# Nanobody variants against a Geminicoccus response regulator

Target, a response regulator from Geminicoccus: MRRVLLVEDETLVALLLEDMLDDLGFEVVEVASQLETALDLVERVAFDVAVLDVNLGGYIRSFPVADRLRLRGIPFIFATGHERSGLAIAYPGTPVVQKPFRRDELSEALQRALAKNRS

Starting nanobody: EVQLVESGGGLVQPGGSLTLSCAASGSSISRYPVAWYRQAPGKKRELVAGITIGGRTHYMDSVKGRFTISRDNAKNSVYLQMNSLRAEDTAVYYCAALRYDPGGDISEEEYWGQGTLVTVSS

The site was mostly helical. Target Leu12, Val13, Leu15, Leu16 and Met20 formed a hydrophobic patch, flanked by acidic Glu18, Asp19, Asp22 and Asp23 and by a loop carrying Pro100 and Phe101. The nanobody's CDR1 and CDR3 loops covered the patch, while CDR2 faced the acidic edge.

Numbering is sequential along each chain, and all substitutions were in the binder. Every structure and outcome here was predicted in silico, not measured.

## CDR3 and the hydrophobic patch

Round 1 put tryptophan in place of Tyr100, which lay against target Leu16, Asp19 and Met20 and hydrogen-bonded to Asp23. For predicted binding, this was beneficial, and the variant became the current lead. In a shifted pose, tryptophan touched target Val13, Leu16, Met20, Lys99, Pro100 and Phe101, hydrogen-bonding to the Phe101 backbone. Its larger ring probably buried more hydrophobic surface.

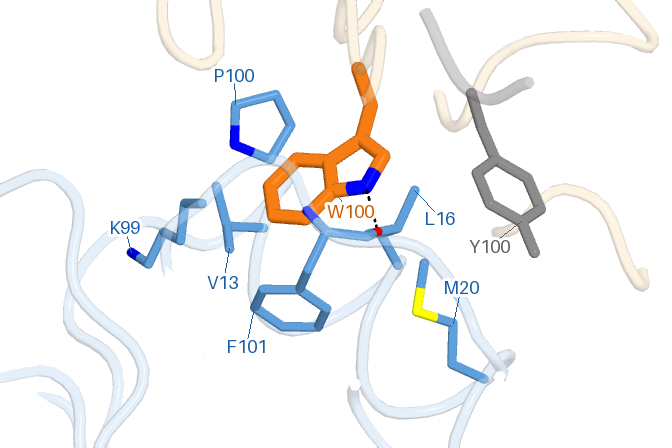
Tryptophan (orange) in place of Tyr100 (gray, overlaid on the new pose), with target residues including Leu16, Met20 and Phe101 in blue. These views use one predicted model apiece and draw its polar contacts as dashes; only those that persist from model to model count as bonds in the text.

Round 2 tried leucine in place of Trp100, isoleucine in place of Asp101 and histidine in place of Glu110. Asp101 grazed target Pro100, while Glu110 touched target Leu12 near the like-charged Glu10. The modelled complex was far less stable. No reliable pose emerged, possibly because leucine could not fill the tryptophan's space.

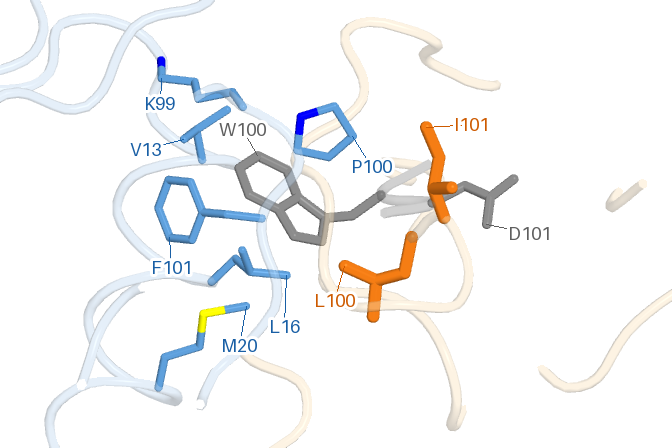
Leucine and isoleucine in place of Trp100 and Asp101, overlaid near target Leu16, Met20 and Pro100.

Round 3 placed serine at both Arg31 and Thr52, with phenylalanine in place of Trp100. Arg31 had no consistent partner, whereas Thr52 touched target Leu15 and hydrogen-bonded to Asp19. There was reason to expect weaker binding. Ser52 kept the hydrogen bond, but the pose moved and phenylalanine reached only target Leu16, suggesting that the smaller ring covered too little.

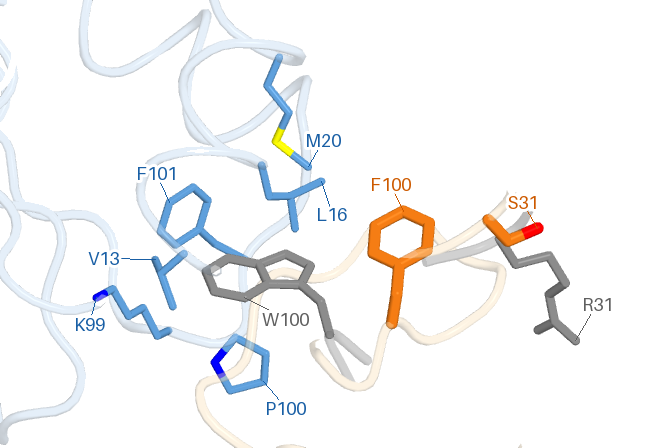
Phenylalanine in place of Trp100 and serine in place of Arg31, with target Leu16, Met20 and Phe101.

Round 4 combined phenylalanine in place of Val34, which skimmed target Leu12, with methionine in place of Thr52 and arginine in place of Trp100. For computed binding, the set was very harmful. The binder could not be placed reliably, perhaps in part because arginine brought charge to the hydrophobic patch.

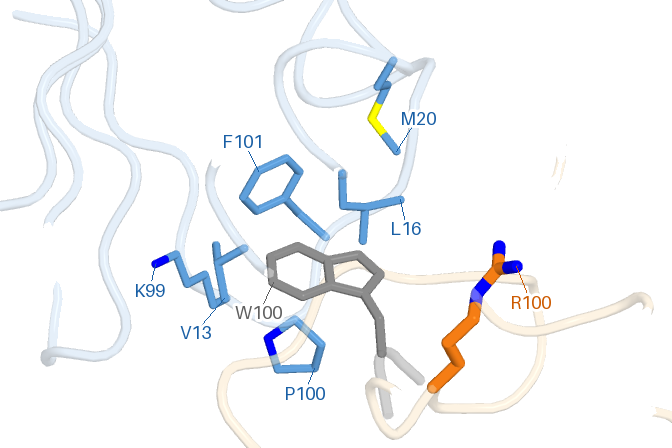
Arginine in place of Trp100, with target Val13, Leu16, Met20 and Phe101.

Round 5 paired leucine in place of Trp100 with tyrosine in place of Glu110, the neighbor of target Leu12. Following these substitutions, the predicted complex was much less stable. Its geometry was uncertain, and loss of the tryptophan was again plausible as a cause but not isolated.

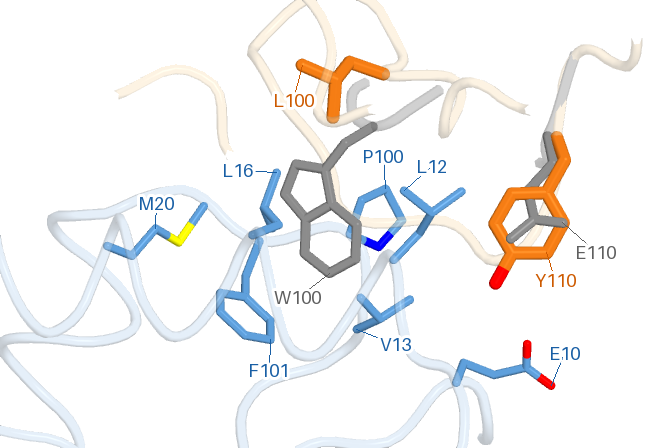
Leucine and tyrosine in place of Trp100 and Glu110, overlaid near target Glu10, Leu12 and Leu16.

## Around target Leu12, Leu15 and Leu16

Round 6 put glycine in place of Ala35, which rested on target Leu12, and isoleucine in place of Asp101. There was reason to expect far weaker binding. No dependable pose showed whether the missing methyl group or the altered CDR3 mattered more.

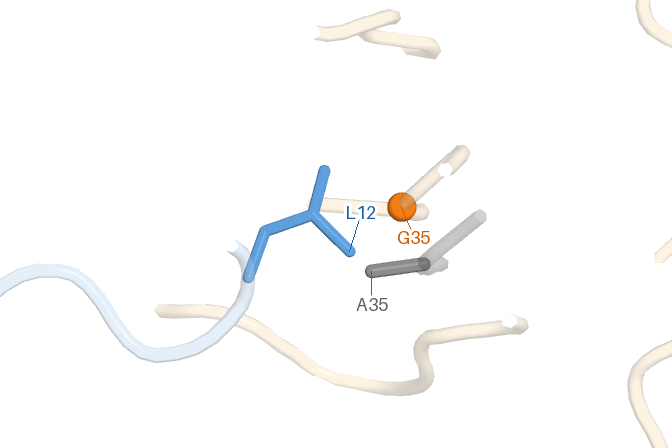
Glycine in place of Ala35, beside target Leu12.

Round 7 tested leucine in place of Ala35 alone. For predicted binding, it was very harmful. The binder found no clear orientation, and the space beside target Leu12 was probably too tight for a branched side chain.

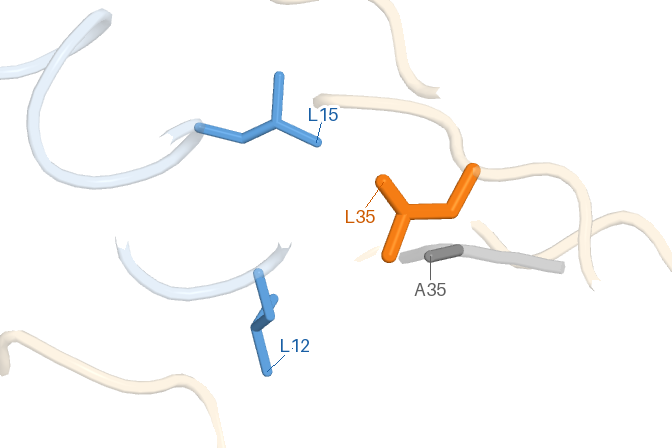
Leucine in place of Ala35, with target Leu12 and Leu15.

Round 8 introduced tryptophan in place of Thr52, beside target Leu15 and Asp19, and valine in place of Glu108, which formed a salt bridge with target Lys99. The modelled complex became far less stable. Without a trustworthy pose, crowding in CDR2 and the lost charge pair both remained possible explanations.

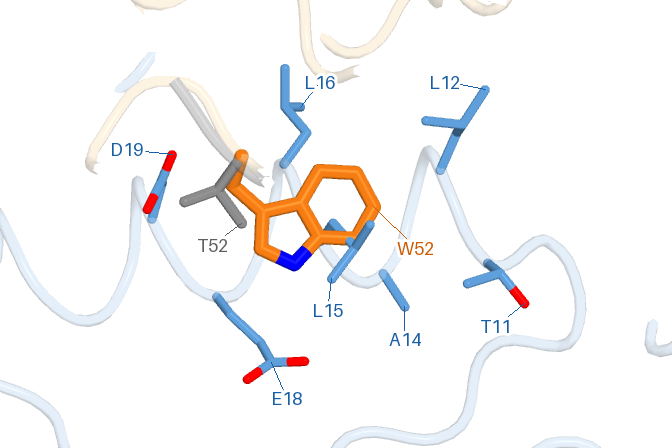
Tryptophan in place of Thr52, overlaid near target Leu15, Glu18 and Asp19.

Round 9 put alanine in place of Pro33, which touched target Leu16. Binding was expected to be stronger, and this became the current lead. Alanine met both target Leu15 and Leu16, and a shift brought binder Thr52 and Arg56 against target Glu18. Binder Ala35 lost its packing on target Leu12, as did Trp100 on target Lys99 and Pro100. The smaller residue may have let CDR2 settle closer to the helix.

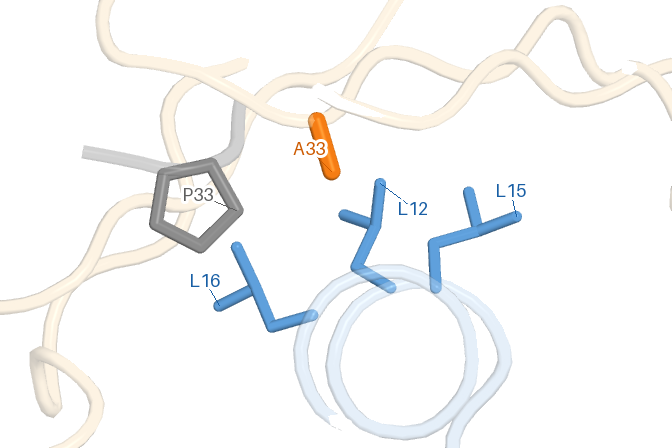
Alanine in place of Pro33, with target Leu12, Leu15 and Leu16.

Round 10 tried methionine in place of Arg99, which only brushed target Leu16. For predicted binding, this was essentially inconsequential, and it was not kept. Methionine was equally peripheral, which probably explained the indifference.

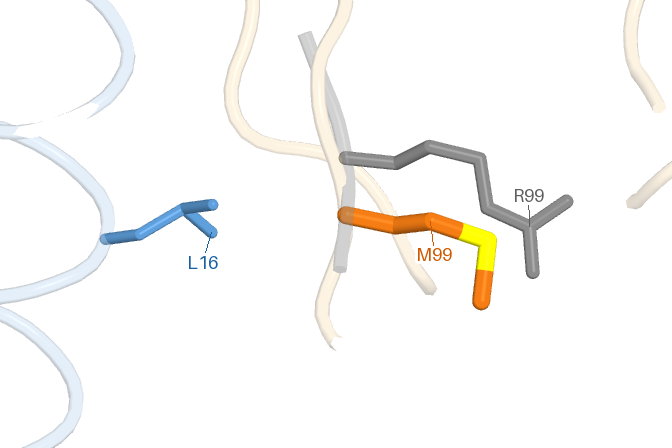
Methionine in place of Arg99, near target Leu16.

## CDR2 and the acidic edge

Round 11 put leucine in place of Thr52 and lysine in place of His58, residues that hydrogen-bonded to target Asp19 and Glu18, respectively. Afterward, the computed complex was much less stable. It had no well-defined pose, and leucine's bulk and lack of a hydroxyl may have contributed.

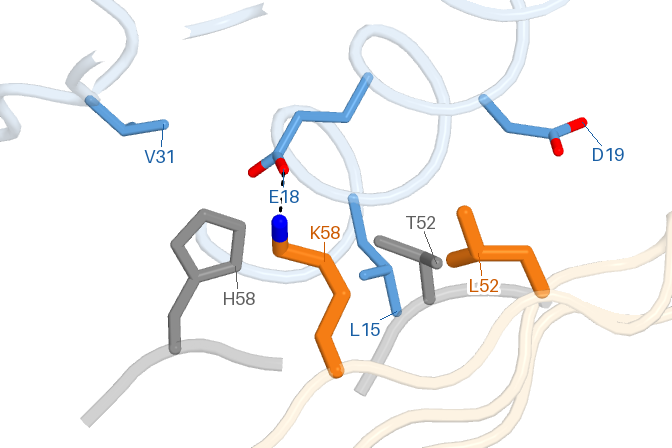
Leucine and lysine in place of Thr52 and His58, with target Leu15, Glu18 and Asp19.

Round 12 tested glutamine in place of Arg56, which formed salt bridges with target Glu18 and Asp22. There was reason to expect far weaker binding. No convincing pose remained. Glutamine is polar but neutral, so the acidic edge seemed to need a positive charge here.

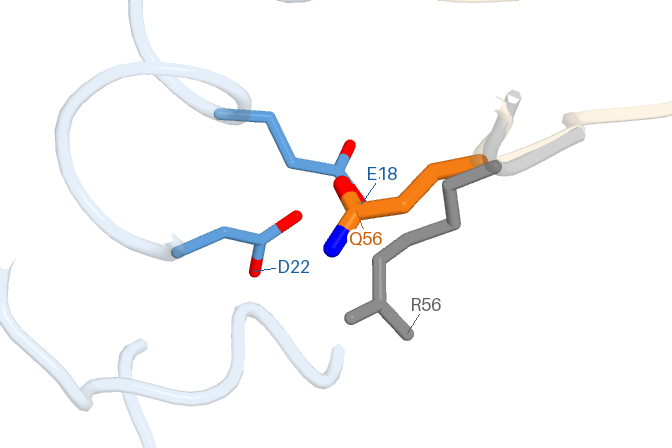
Glutamine in place of Arg56, overlaid near target Glu18 and Asp22.

Round 13 combined serine in place of Arg56, lysine in place of His58 and leucine in place of Trp100, which by then lay on target Leu16 and Met20. For modelled binding, this was very harmful. Placement was unreliable, plausibly because charge pairing and hydrophobic cover were reduced together.

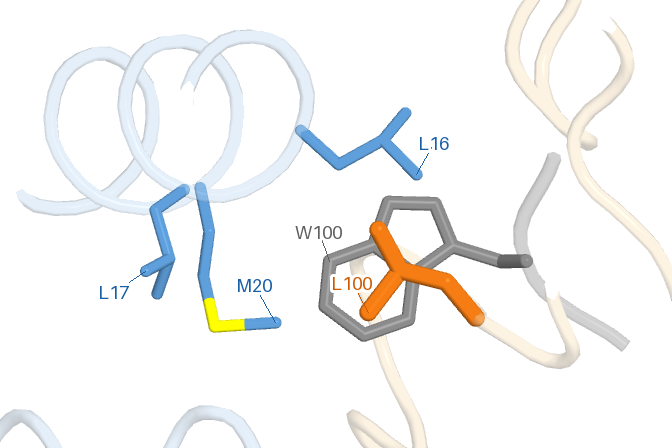
Leucine in place of Trp100, with target Leu16, Leu17 and Met20.

## The target loop and the helix face

Round 14 put alanine in place of both Thr57, which had no regular target contact, and Asp105, which touched target Pro100. The predicted complex was more stable, and both substitutions entered the current lead. Ala105 kept that contact, Ala57 stayed uninvolved, binder Ala35 regained target Leu12, and Trp100 reached target Asp19. A methyl group may suit a proline ring better than a carboxylate does, though neither substitution was tested alone.

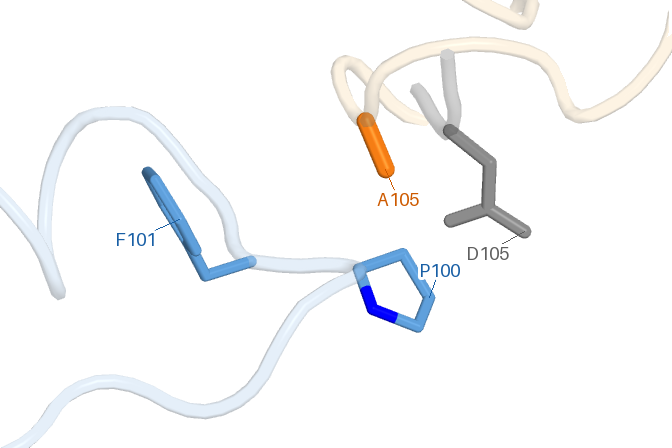
Alanine in place of Asp105, with target Pro100 and Phe101.

Round 15 paired leucine in place of Ala35 with tyrosine in place of Leu98, which nestled among target Leu12, Val13 and Leu16. Binding was expected to be far weaker, and no credible pose appeared. Leu35 had been enough for such a result before, so tyrosine's effect remained unknown.

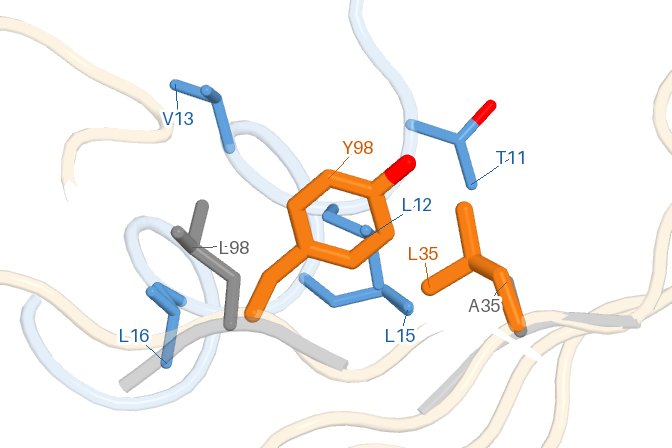
Tyrosine and leucine in place of Leu98 and Ala35, overlaid near target Leu12, Val13 and Leu16.

Round 16 put tyrosine in place of Ala33, which sat on target Leu15 and Leu16, and lysine in place of His58, which touched target Leu15 and hydrogen-bonded to Glu18. For predicted binding, the pair was very harmful. Tyrosine retained only target Leu16, and lysine formed a salt bridge with Glu18. Binder Ala35, Leu47 and Thr52 lost packing as the pose moved, suggesting that the ring displaced the helix face.

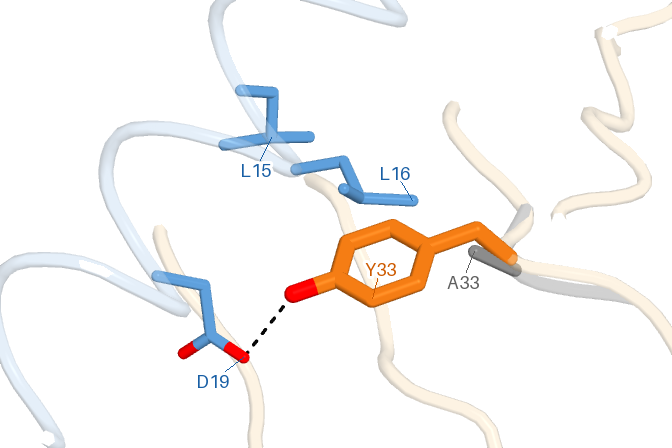
Tyrosine in place of Ala33, overlaid with target Leu15, Leu16 and Asp19.

Round 17 isolated lysine in place of His58. Following this substitution, the modelled complex was less stable. Lysine paired with target Glu18 but left Leu15, and its long, flexible chain perhaps fitted poorly despite the complementary charge. The milder decline implied that Tyr33 had added harm in round 16.

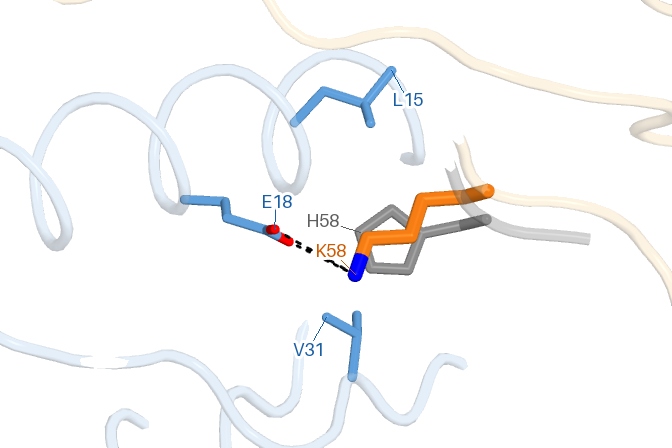
Lysine in place of His58, with target Leu15, Glu18 and Val31.

Round 18 brought asparagine in place of His58, methionine in place of Arg99 and glutamine in place of Gly104, which grazed target Met20, Phe101 and Arg102. There was reason to expect stronger binding, and all three were kept. Each touched the target only lightly, while binder Trp100 gained target Asp23 and binder Ile106 gained target Met20. These contacts did not reveal which substitution helped.

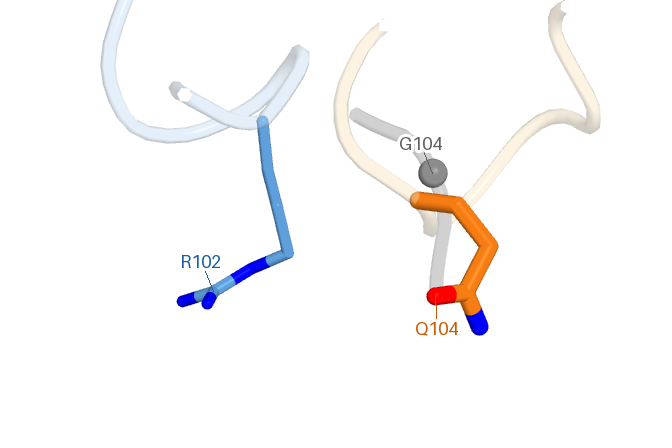
Glutamine in place of Gly104, near target Arg102.

## The whole interface

The round 18 design ranked best, far above the start in predicted binding. It carried Ala33, Ala57, Asn58, Met99, Trp100, Gln104 and Ala105.

Final nanobody: EVQLVESGGGLVQPGGSLTLSCAASGSSISRYAVAWYRQAPGKKRELVAGITIGGRANYMDSVKGRFTISRDNAKNSVYLQMNSLRAEDTAVYYCAALMWDPGQAISEEEYWGQGTLVTVSS

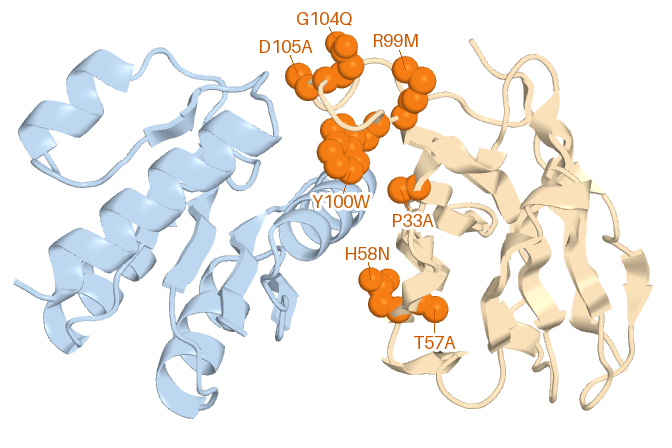
The final complex, with the target pale blue, the binder pale orange and side chains that differ from the start as orange spheres.

The predictions favored broad hydrophobic cover around target Leu16 and Met20, supplied by tryptophan at binder position 100 alongside Leu98 and Ile106. They favored small alanines at binder positions 33 and 35, against the target's leucines. At the acidic edge, they favored binder Arg56 paired with target Glu18, a compact Thr52, and backbone hydrogen bonds from Ile53 and Gly54 to target Asp19. Binder Ala105, against the target loop, and Asn58 were supported only in combinations.

The clearest things to avoid in the binder were bulk at 33 or 35, loss of the charge at 56, and lysine at 58. Larger residues at 52 and leucine, phenylalanine or arginine at 100 were also disfavored, though always alongside other substitutions.